Designing an antibody against the archaeal protein Alba

Let's begin with a leucine. It sits on a helix of our target, the archaeal DNA/RNA-binding protein Alba, where loops from both chains of an antibody Fv meet around it. Every structure and outcome here is predicted by a model, and none comes from an experiment.

Here is the target: MSAQPSSIYIGKKPLLNYVLAAMINFNSGVDTVILKARGNMIGKAVDVARMVIERMLNTVKIEDIKIDSEFIEQEGGGKRRVSTIEITLKHELA

And here is the starting antibody: VH: QVQLQESGPGLVKPSETLSLTCTVSGGSLSNALWSWVRQPPGKGLEWIGYINYFGRTAYNPSLKSRLTISVDMSKSQFSLTLSSATAADTAVYYCARIDLSGATPFFDYWGQGTLVTVSS VL: DIVMTQSPLSLPVTPGEPASISCRSSQSLVVMFGLNLLAWYLQKPGQSPQLLIYLVSNRASGVPDRFSGSGSGTDFTLKISRVEAEDVGVYYCMQASQGPYTFGQGTRLEIK

Folding the sequences together gives this model.
Amino acid sequence: MSAQPSSIYIGKKPLLNYVLAAMINFNSGVDTVILKARGNMIGKAVDVARMVIERMLNTVKIEDIKIDSEFIEQEGGGKRRVSTIEITLKHELA
Amino acid sequence: QVQLQESGPGLVKPSETLSLTCTVSGGSLSNALWSWVRQPPGKGLEWIGYINYFGRTAYNPSLKSRLTISVDMSKSQFSLTLSSATAADTAVYYCARIDLSGATPFFDYWGQGTLVTVSS
Amino acid sequence: DIVMTQSPLSLPVTPGEPASISCRSSQSLVVMFGLNLLAWYLQKPGQSPQLLIYLVSNRASGVPDRFSGSGSGTDFTLKISRVEAEDVGVYYCMQASQGPYTFGQGTRLEIK
């Protein structure tokens, strides 16, 4: 019954929705939130991380950043490689 | 898609414990707050509380002294008990989800609701 | 507890005409970055509530664009630009800014 990290997939909804989701996760007692994004959403994921840290008065820290790539399907068929990011945020509860 | 279904006895005697279970299908219990909301017949909605997948809870203070919400990850279920039931606890009980991964942090899926009557 | 007060409580509407429902909170619903944690739900006859609008003005998936929400702080409004028969039911506002989460008393929309 150990806690599992919560993942938030950054998409096209307003930036502040993702900030709110991360903060609700931490307030519910989750100590680790992973922000996941790809392609043109990577900058947005960085913005979410920075704003969560600022709003949580630095009680949340970036524990890890993983950068990789994956293939996604394009309209009309075919695949292309896009960059990915996983930003691991850790709440310093103890 | 995610579906929620309440189950439990529809009739509870006064002073006994009201007990309900919500079964979640079509999705994981993680990244959400699993919630109970009730509605007395002909009246409005009252939030009862929620639980996350590792057991952390928040309760309505008006019910907190009688209330327990629990989760069983292996059965994809979460449960409600409300001890010392009275007629004021007669209501339709809904389970509902707050999704924390999709950035819609309000109740997005609801069960069909189950009526619980507290009566002799 | 934050008290949510809706008006009107009963709203008969002729099909095709607009409708407007007011929701007022006893305290500001503003949290971080100017967000107001206010949602609107519709409970159609015999059904569970369904999310219509979240964070004041964002339509939930599948909600027609005739529904719109506005407001800030303590005063919020739900508008339906052209009421249809399927819009019949009870509308609730809800705040999530401060526990316990609380709902308005409901506005019953009926076709006259």
């Amino acid at each position: 019954m150990s806690a599992q990290p919560s993942s938030i997939y950054i998409g096209k909804k307003p930036l502040l929705n993702y900030v709110l989701a991360a903060m609700i996760n931490f307030n519910s007692g989750v100590d680790t939130v992973i922000l996941k994004a790809r392609g043109n959403m990577i900058g947005k994921a960085v913005d979410v991380a920075r704003m969560v840290i600022e709003r949580m008065l630095n009680t949340v820290k970036i524990e890890d950043i993983k950068i990789d790539s994956e293939f996604i399907e394009q309209e009309g068929g075919g695949k292309r490689r896009v960059s990915t990011i996983e930003i691991t945020l850790k709440h310093e509860l103890a | 898609q995610v579906q929620l279904q309440e189950s439990g006895p529809g009739l509870v005697k006064p002073s006994e414990t009201l007990s309900l279970t919500c079964t979640v299908s079509g999705g994981s219990l993680s990244n959400a707050l699993w919630s109970w909301v009730r509605q007395p017949p002909g009246k409005g909605l009252e939030w009862i509380g929620y639980i996350n997948y590792f057991g952390r809870t928040a309760y309505n203070p008006s019910l907190k002294s009688r209330l327990t919400i629990s989760v069983d990850m292996s059965k994809s279920q979460f449960s409600l008990t409300l001890s010392s039931a009275t007629a004021a606890d007669t209501a339709v009980y809904y389970c509902a989800r707050i999704d924390l991964s999709g950035a819609t942090p309000f109740f997005d899926y609801w069960g069909q609701g189950t009526l619980v009557t507290v009566s002799s | 507890d934050i008290v949510m007060t809706q008006s009107p409580l009963s709203l008969p509407v002729t099909p095709g005409e607009p409708a407007s429902i007011s929701c007022r909170s006893s305290q500001s619903l503003v949290v971080m970055f100017g967000l107001n944690l206010l949602a609107w739900y519709l409970q159609k006859p015999g059904q569970s509530p369904q999310l219509l609008i979240y964070l004041v003005s964002n339509r939930a998936s599948g909600v027609p664009d005739r529904f719109s929400g506005s407001g800030s702080g303590t005063d919020f409004t739900l508008k339906i630009s052209r009421v249809e028969a399927e819009d019949v039911g009870v509308y609730y506002c809800m705040q999530a800014s401060q526990g316990p989460y609380t709902f308005g008393q409901g506005t019953r929309l009926e076709i006259k």

Antibody residues are marked HC for heavy chain or LC for light chain, and numbered sequentially along each. Our leucine is Alba's L20, initially surrounded by LC hydrophobic residues and HC P105. In each round we mutate the best design so far, which we call the parent.

We start in CDR-H2 with F to I at HC position 54, where the phenylalanine rests against Alba's A3 and V30. The result is a large predicted gain, and this becomes the parent. Isoleucine keeps only V30, but neighboring HC Y53 now reaches that valine too. The smaller side chain may let the loop settle closer.

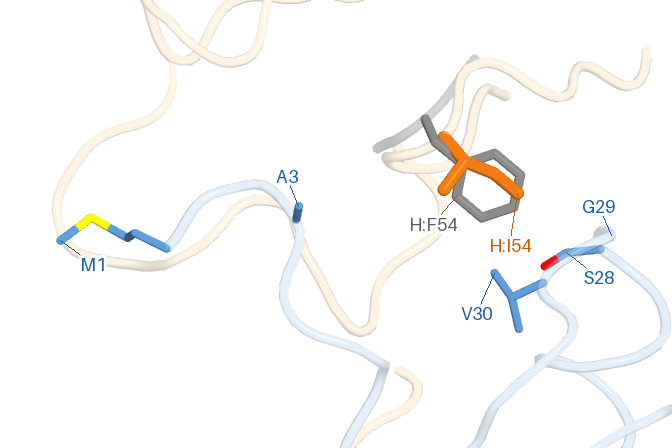
F to I at HC position 54, with the old side chain gray, the new one orange, and Alba residues including A3 and V30 blue. The close-ups each come from a single predicted structure, whose polar contacts are dashed; the text counts only contacts that most of the models share.

Round two is L to S at HC position 33, a CDR-H1 residue that just grazes Alba's I24 and S28. Computed binding goes down. Serine makes no lasting contact, HC L100 trades its packing for a backbone hydrogen bond, and HC G102 loses its bond to Alba's K13. The leucine probably supports CDR-H3, and it stays.

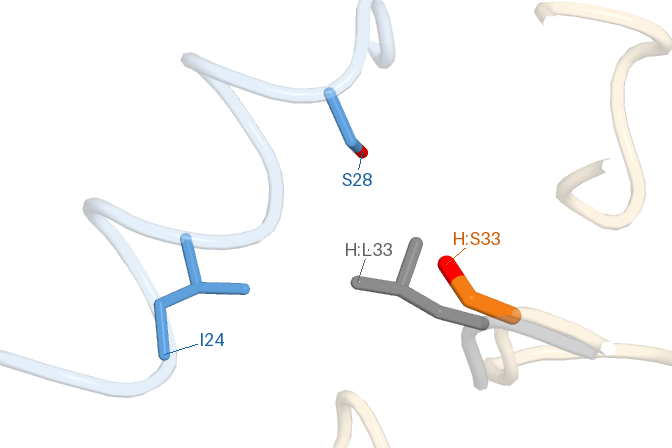
L to S at HC position 33, beside Alba's I24 and S28.

Next come Y to R at HC position 53 and L to W at HC position 100. The tyrosine lies against Alba's A3 and V30, and the leucine, in CDR-H3, against I24 and N25. This is a far poorer predicted binder. It cannot be placed reliably on Alba, so we have no contacts to tell us whether charge or bulk is responsible.

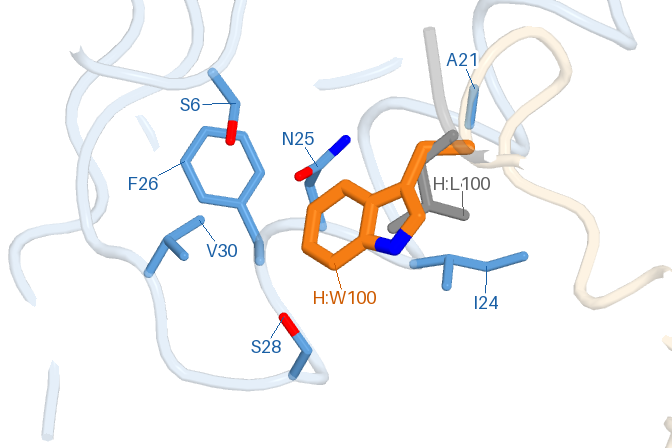
L to W at HC position 100, overlaid on the parent's pose near Alba's I24 and N25.

Round four brings P to V at HC position 105, where proline touches Alba's L20 and I24. The mutation is expected to enhance affinity, and we carry it forward. Valine keeps both partners and adds Alba's A21, suggesting that a compact, branched side chain fits this hydrophobic helix face more fully.

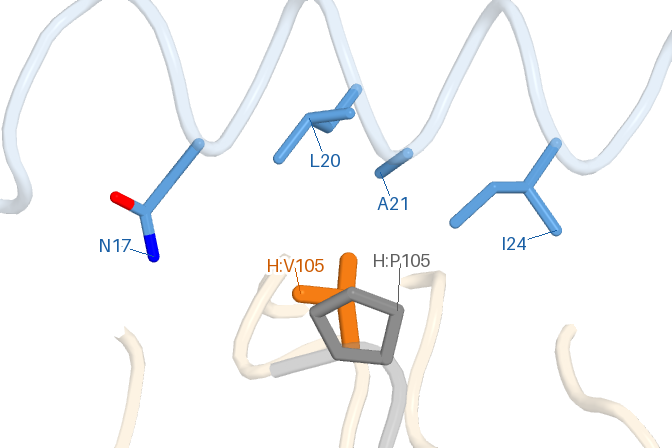
P to V at HC position 105, facing Alba's L20, A21 and I24.

Now take Y to L at HC position 53 with L to K at HC position 100. In this parent, the tyrosine meets Alba's A3 and V30, and the leucine meets I24. Computed binding falls steeply, and no dependable pose emerges. Lysine may be costly to bury against isoleucine, though losing the ring could matter as much.

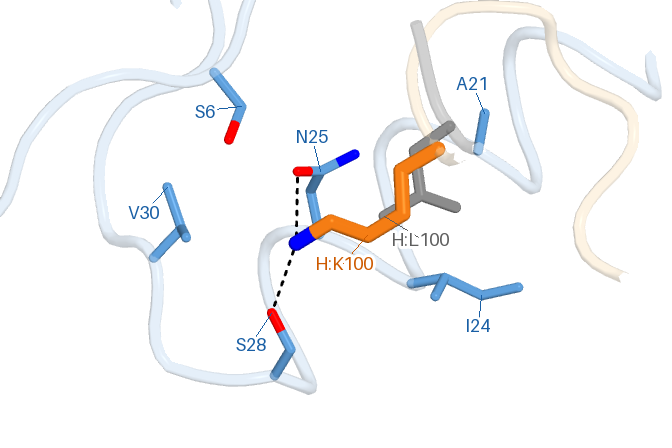
L to K at HC position 100, near Alba's I24 and N25.

Round six pairs S to A at HC position 30, which brushes Alba's Q4, with L to I at HC position 100, against I24. We get a predicted loss. Isoleucine engages Alba's I24 and N25, but HC S101 lets go of Y9 on an Alba strand, and HC G102 releases K13. Branching close to the backbone might distort the loop, although the alanine's share is unknown.

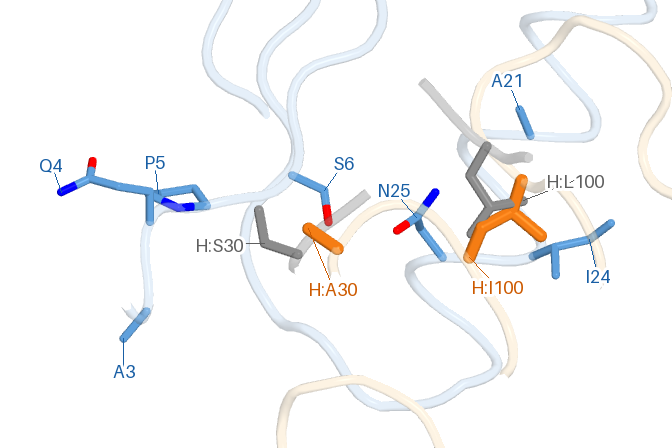
S to A at HC position 30 and L to I at HC position 100, with Alba's Q4, S6, I24 and N25.

Then we have S to Y at HC position 30, beside Alba's Q4, and S to M at HC position 101, which pairs backbone to backbone with Alba's Y9. Predicted affinity is about level, so the parent stays. Tyrosine gains a hydrogen bond and packing with Q4, to no evident benefit. Methionine preserves the Y9 pairing, plausibly because that bond needs no particular side chain.

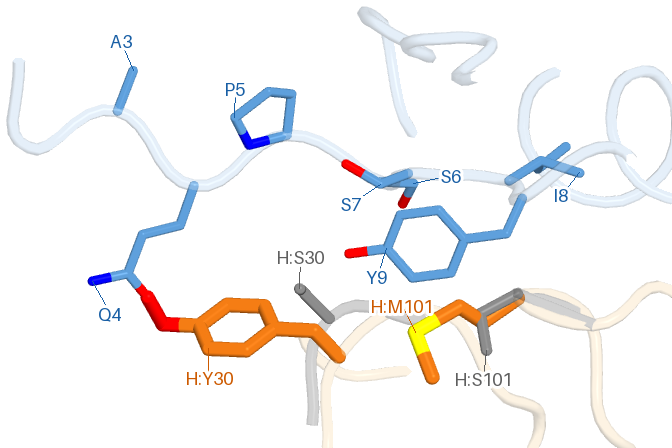
S to Y at HC position 30 and S to M at HC position 101, with Alba's Q4 and Y9.

Round eight combines Y to W at HC position 53, against Alba's A3 and V30, with D to Q at HC position 99, which has no stable partner on Alba. The predicted loss is large. The antibody shifts, neither new residue holds the target, and HC A103 loses its backbone bond to Alba's N17. Either the larger ring or an altered CDR-H3 could be the cause.

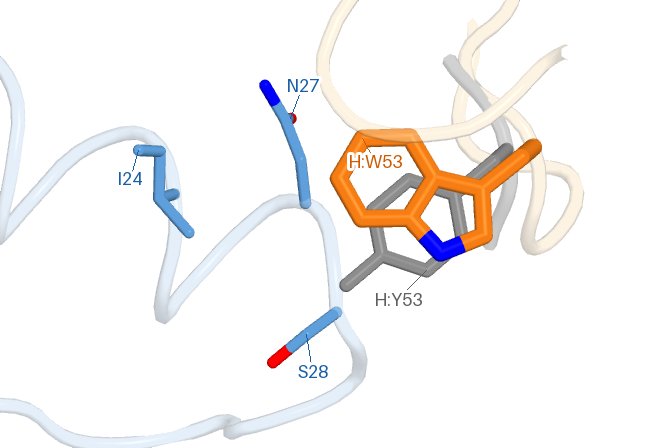
Y to W at HC position 53, with the parent overlaid on the new pose near Alba's I24, N27 and S28.

We return to Alba's L20, A21 and I24, and mutate the residue covering them, V to Y at HC position 105. This is expected to reduce affinity sharply. Tyrosine keeps those partners and adds hydrogen bonds to the helix backbone, yet HC A103, LC F33 and LC L35 all lose contacts. Its bulk probably pushes its neighbors away, so extra contacts at one position can mislead us.

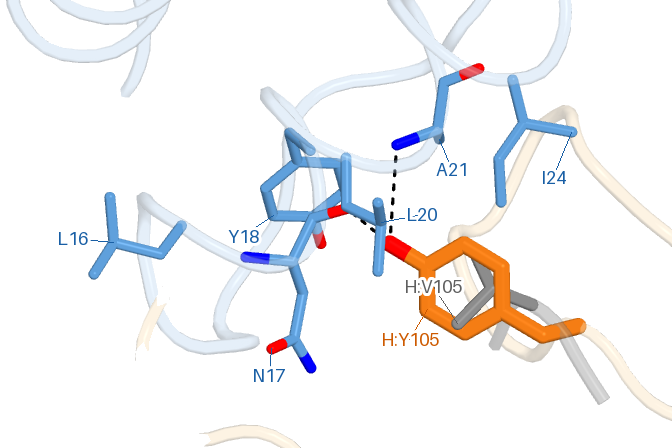
V to Y at HC position 105, against Alba's N17, L20, A21 and I24.

Round ten repeats Y to W at HC position 53, next to Alba's A3 and V30, alongside G to S at HC position 102, whose backbone bonds to Alba's K13. The variant is a poorer predicted binder. The K13 bond survives, and tryptophan lies against Alba's S6 and V30, so the contacts offer no clear explanation.

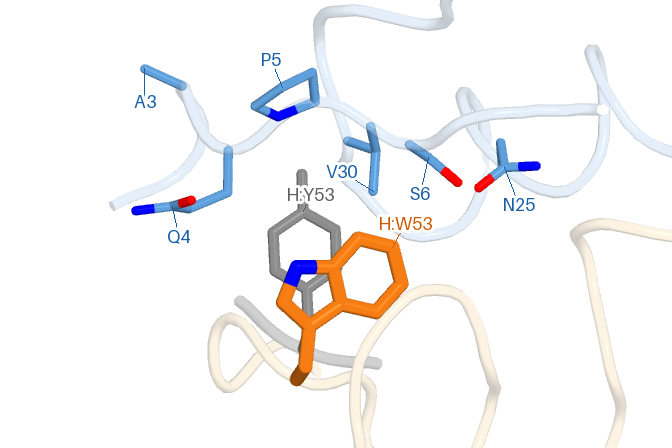
Y to W at HC position 53, near Alba's A3, S6 and V30.

Over in CDR-L1, we have F to L at LC position 33 and L to D at LC position 35. Both original residues touch Alba's L16, and the phenylalanine also reaches V19, M51 and R55. Computed binding hardly moves, and we keep the parent. The new leucine exchanges M51 for L20, while aspartate still meets L16. Perhaps its charge remains exposed to water.

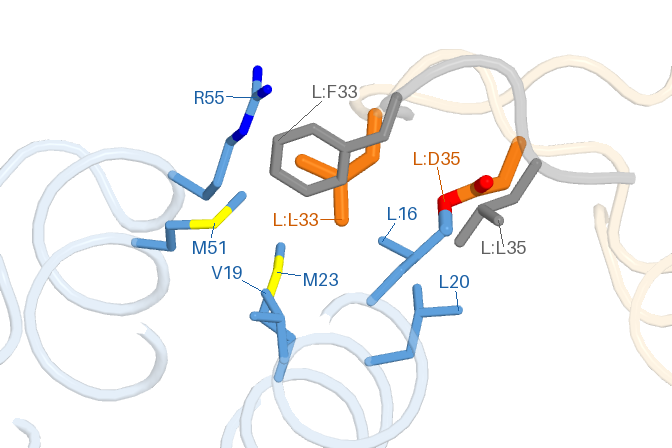
F to L at LC position 33 and L to D at LC position 35, with Alba's L16, V19, L20 and R55.

Round twelve takes that same phenylalanine, F to A at LC position 33, together with L to D at LC position 37, which leans on Alba's L20. Computed binding drops a long way. The antibody adopts a different pose, with alanine skimming Alba's L15 and aspartate forming a salt bridge to R55. Stripping away so much hydrophobic surface likely unseats the loop.

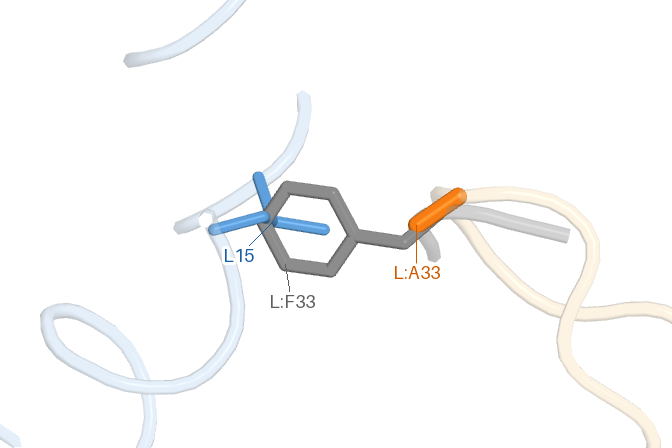
F to A at LC position 33, with the parent overlaid on the new pose near Alba's L15.

Now consider D to F at HC position 99 alone. The aspartate makes no persistent contact with Alba. We see a large predicted loss, with no trustworthy pose. Since round eight also replaces this residue, a reasonable inference is that it helps shape CDR-H3.

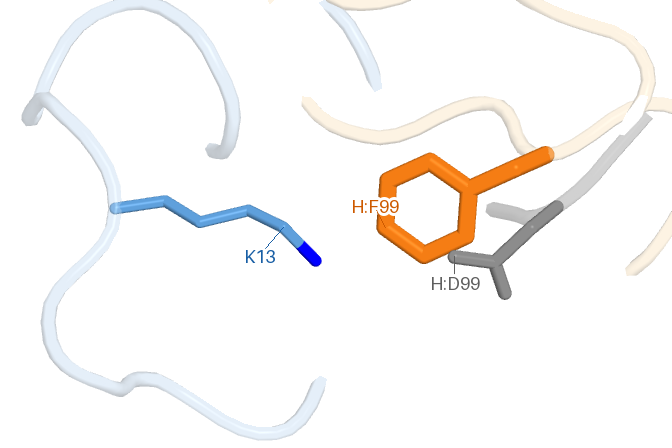
D to F at HC position 99, overlaid on the parent's pose near Alba's K13.

Round fourteen joins I to Q at HC position 98, which has no regular target contact, with N to E at LC position 58, a CDR-L2 residue lightly touching Alba's P14. This is a better predicted binder and becomes the parent. Glutamate settles against P14 and hydrogen bonds to Alba's N17, which HC A103 no longer bonds, while LC Y54 gains a bond to K13. Longer reach may explain the gain, but the glutamine, still off the target, could help indirectly.

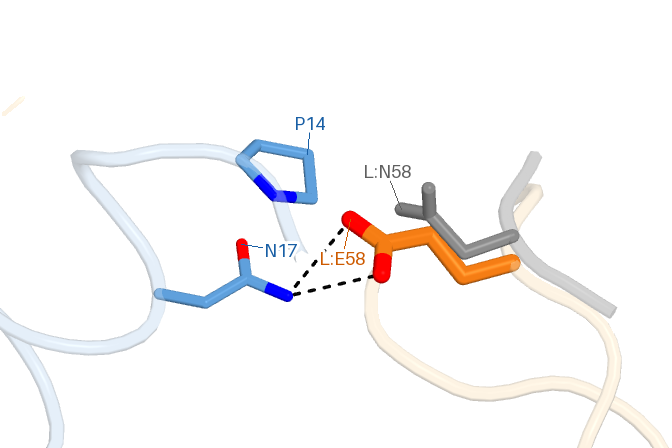
N to E at LC position 58, beside Alba's P14 and N17.

Next are F to Y at LC position 33, now against Alba's L16 and R55, and Y to S at LC position 54, the framework residue bonded to K13. Predicted affinity is essentially unchanged, and neither mutation is kept. The new tyrosine adds Alba's M51, while serine gives up K13. The effects may cancel, or both may be small.

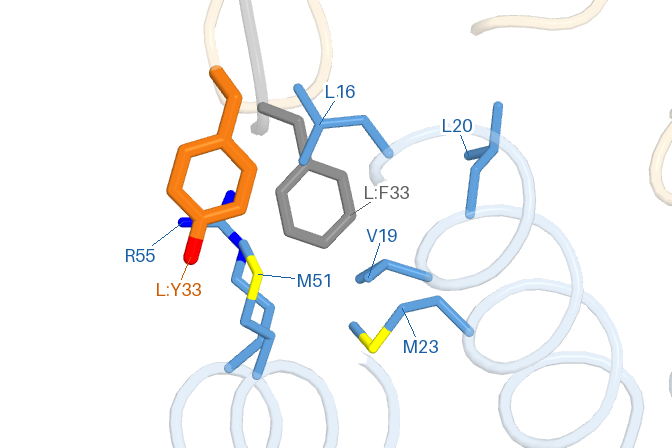
F to Y at LC position 33, with Alba's L16, M51 and R55.

Our best design is therefore the one from round fourteen, a far better predicted binder than the start. It carries HC I54, HC Q98, HC V105 and LC E58.

Here is its sequence: VH: QVQLQESGPGLVKPSETLSLTCTVSGGSLSNALWSWVRQPPGKGLEWIGYINYIGRTAYNPSLKSRLTISVDMSKSQFSLTLSSATAADTAVYYCARQDLSGATVFFDYWGQGTLVTVSS VL: DIVMTQSPLSLPVTPGEPASISCRSSQSLVVMFGLNLLAWYLQKPGQSPQLLIYLVSERASGVPDRFSGSGSGTDFTLKISRVEAEDVGVYYCMQASQGPYTFGQGTRLEIK

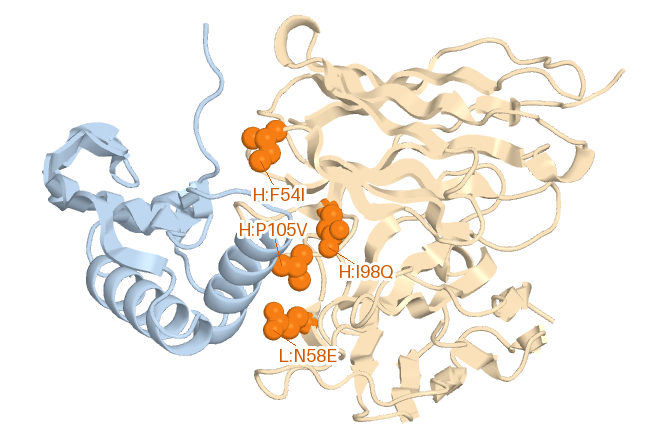
The final complex, with Alba pale blue, the antibody pale orange, and side chains that differ from the start as orange spheres.

So what does Alba want? The predictions favor hydrophobic side chains of modest size: valine at HC 105 against Alba's L20, A21 and I24, and isoleucine at HC 54 against V30. They also favor keeping HC Y53, HC L100 and the hydrophobic pair at LC 33 and 37, though that evidence comes from combined mutations. Around this core, the preferred design hydrogen bonds to Alba's Y9 and K13 through the CDR-H3 backbone, and to N17 through LC E58, which is tested only alongside HC Q98.

The predictions argue against a large ring at HC 105, and suggest caution with charge at HC 53, HC 100 and LC 37. They also favor leaving HC L33 and HC D99 in place, since these residues hardly meet Alba but may support the loop that does.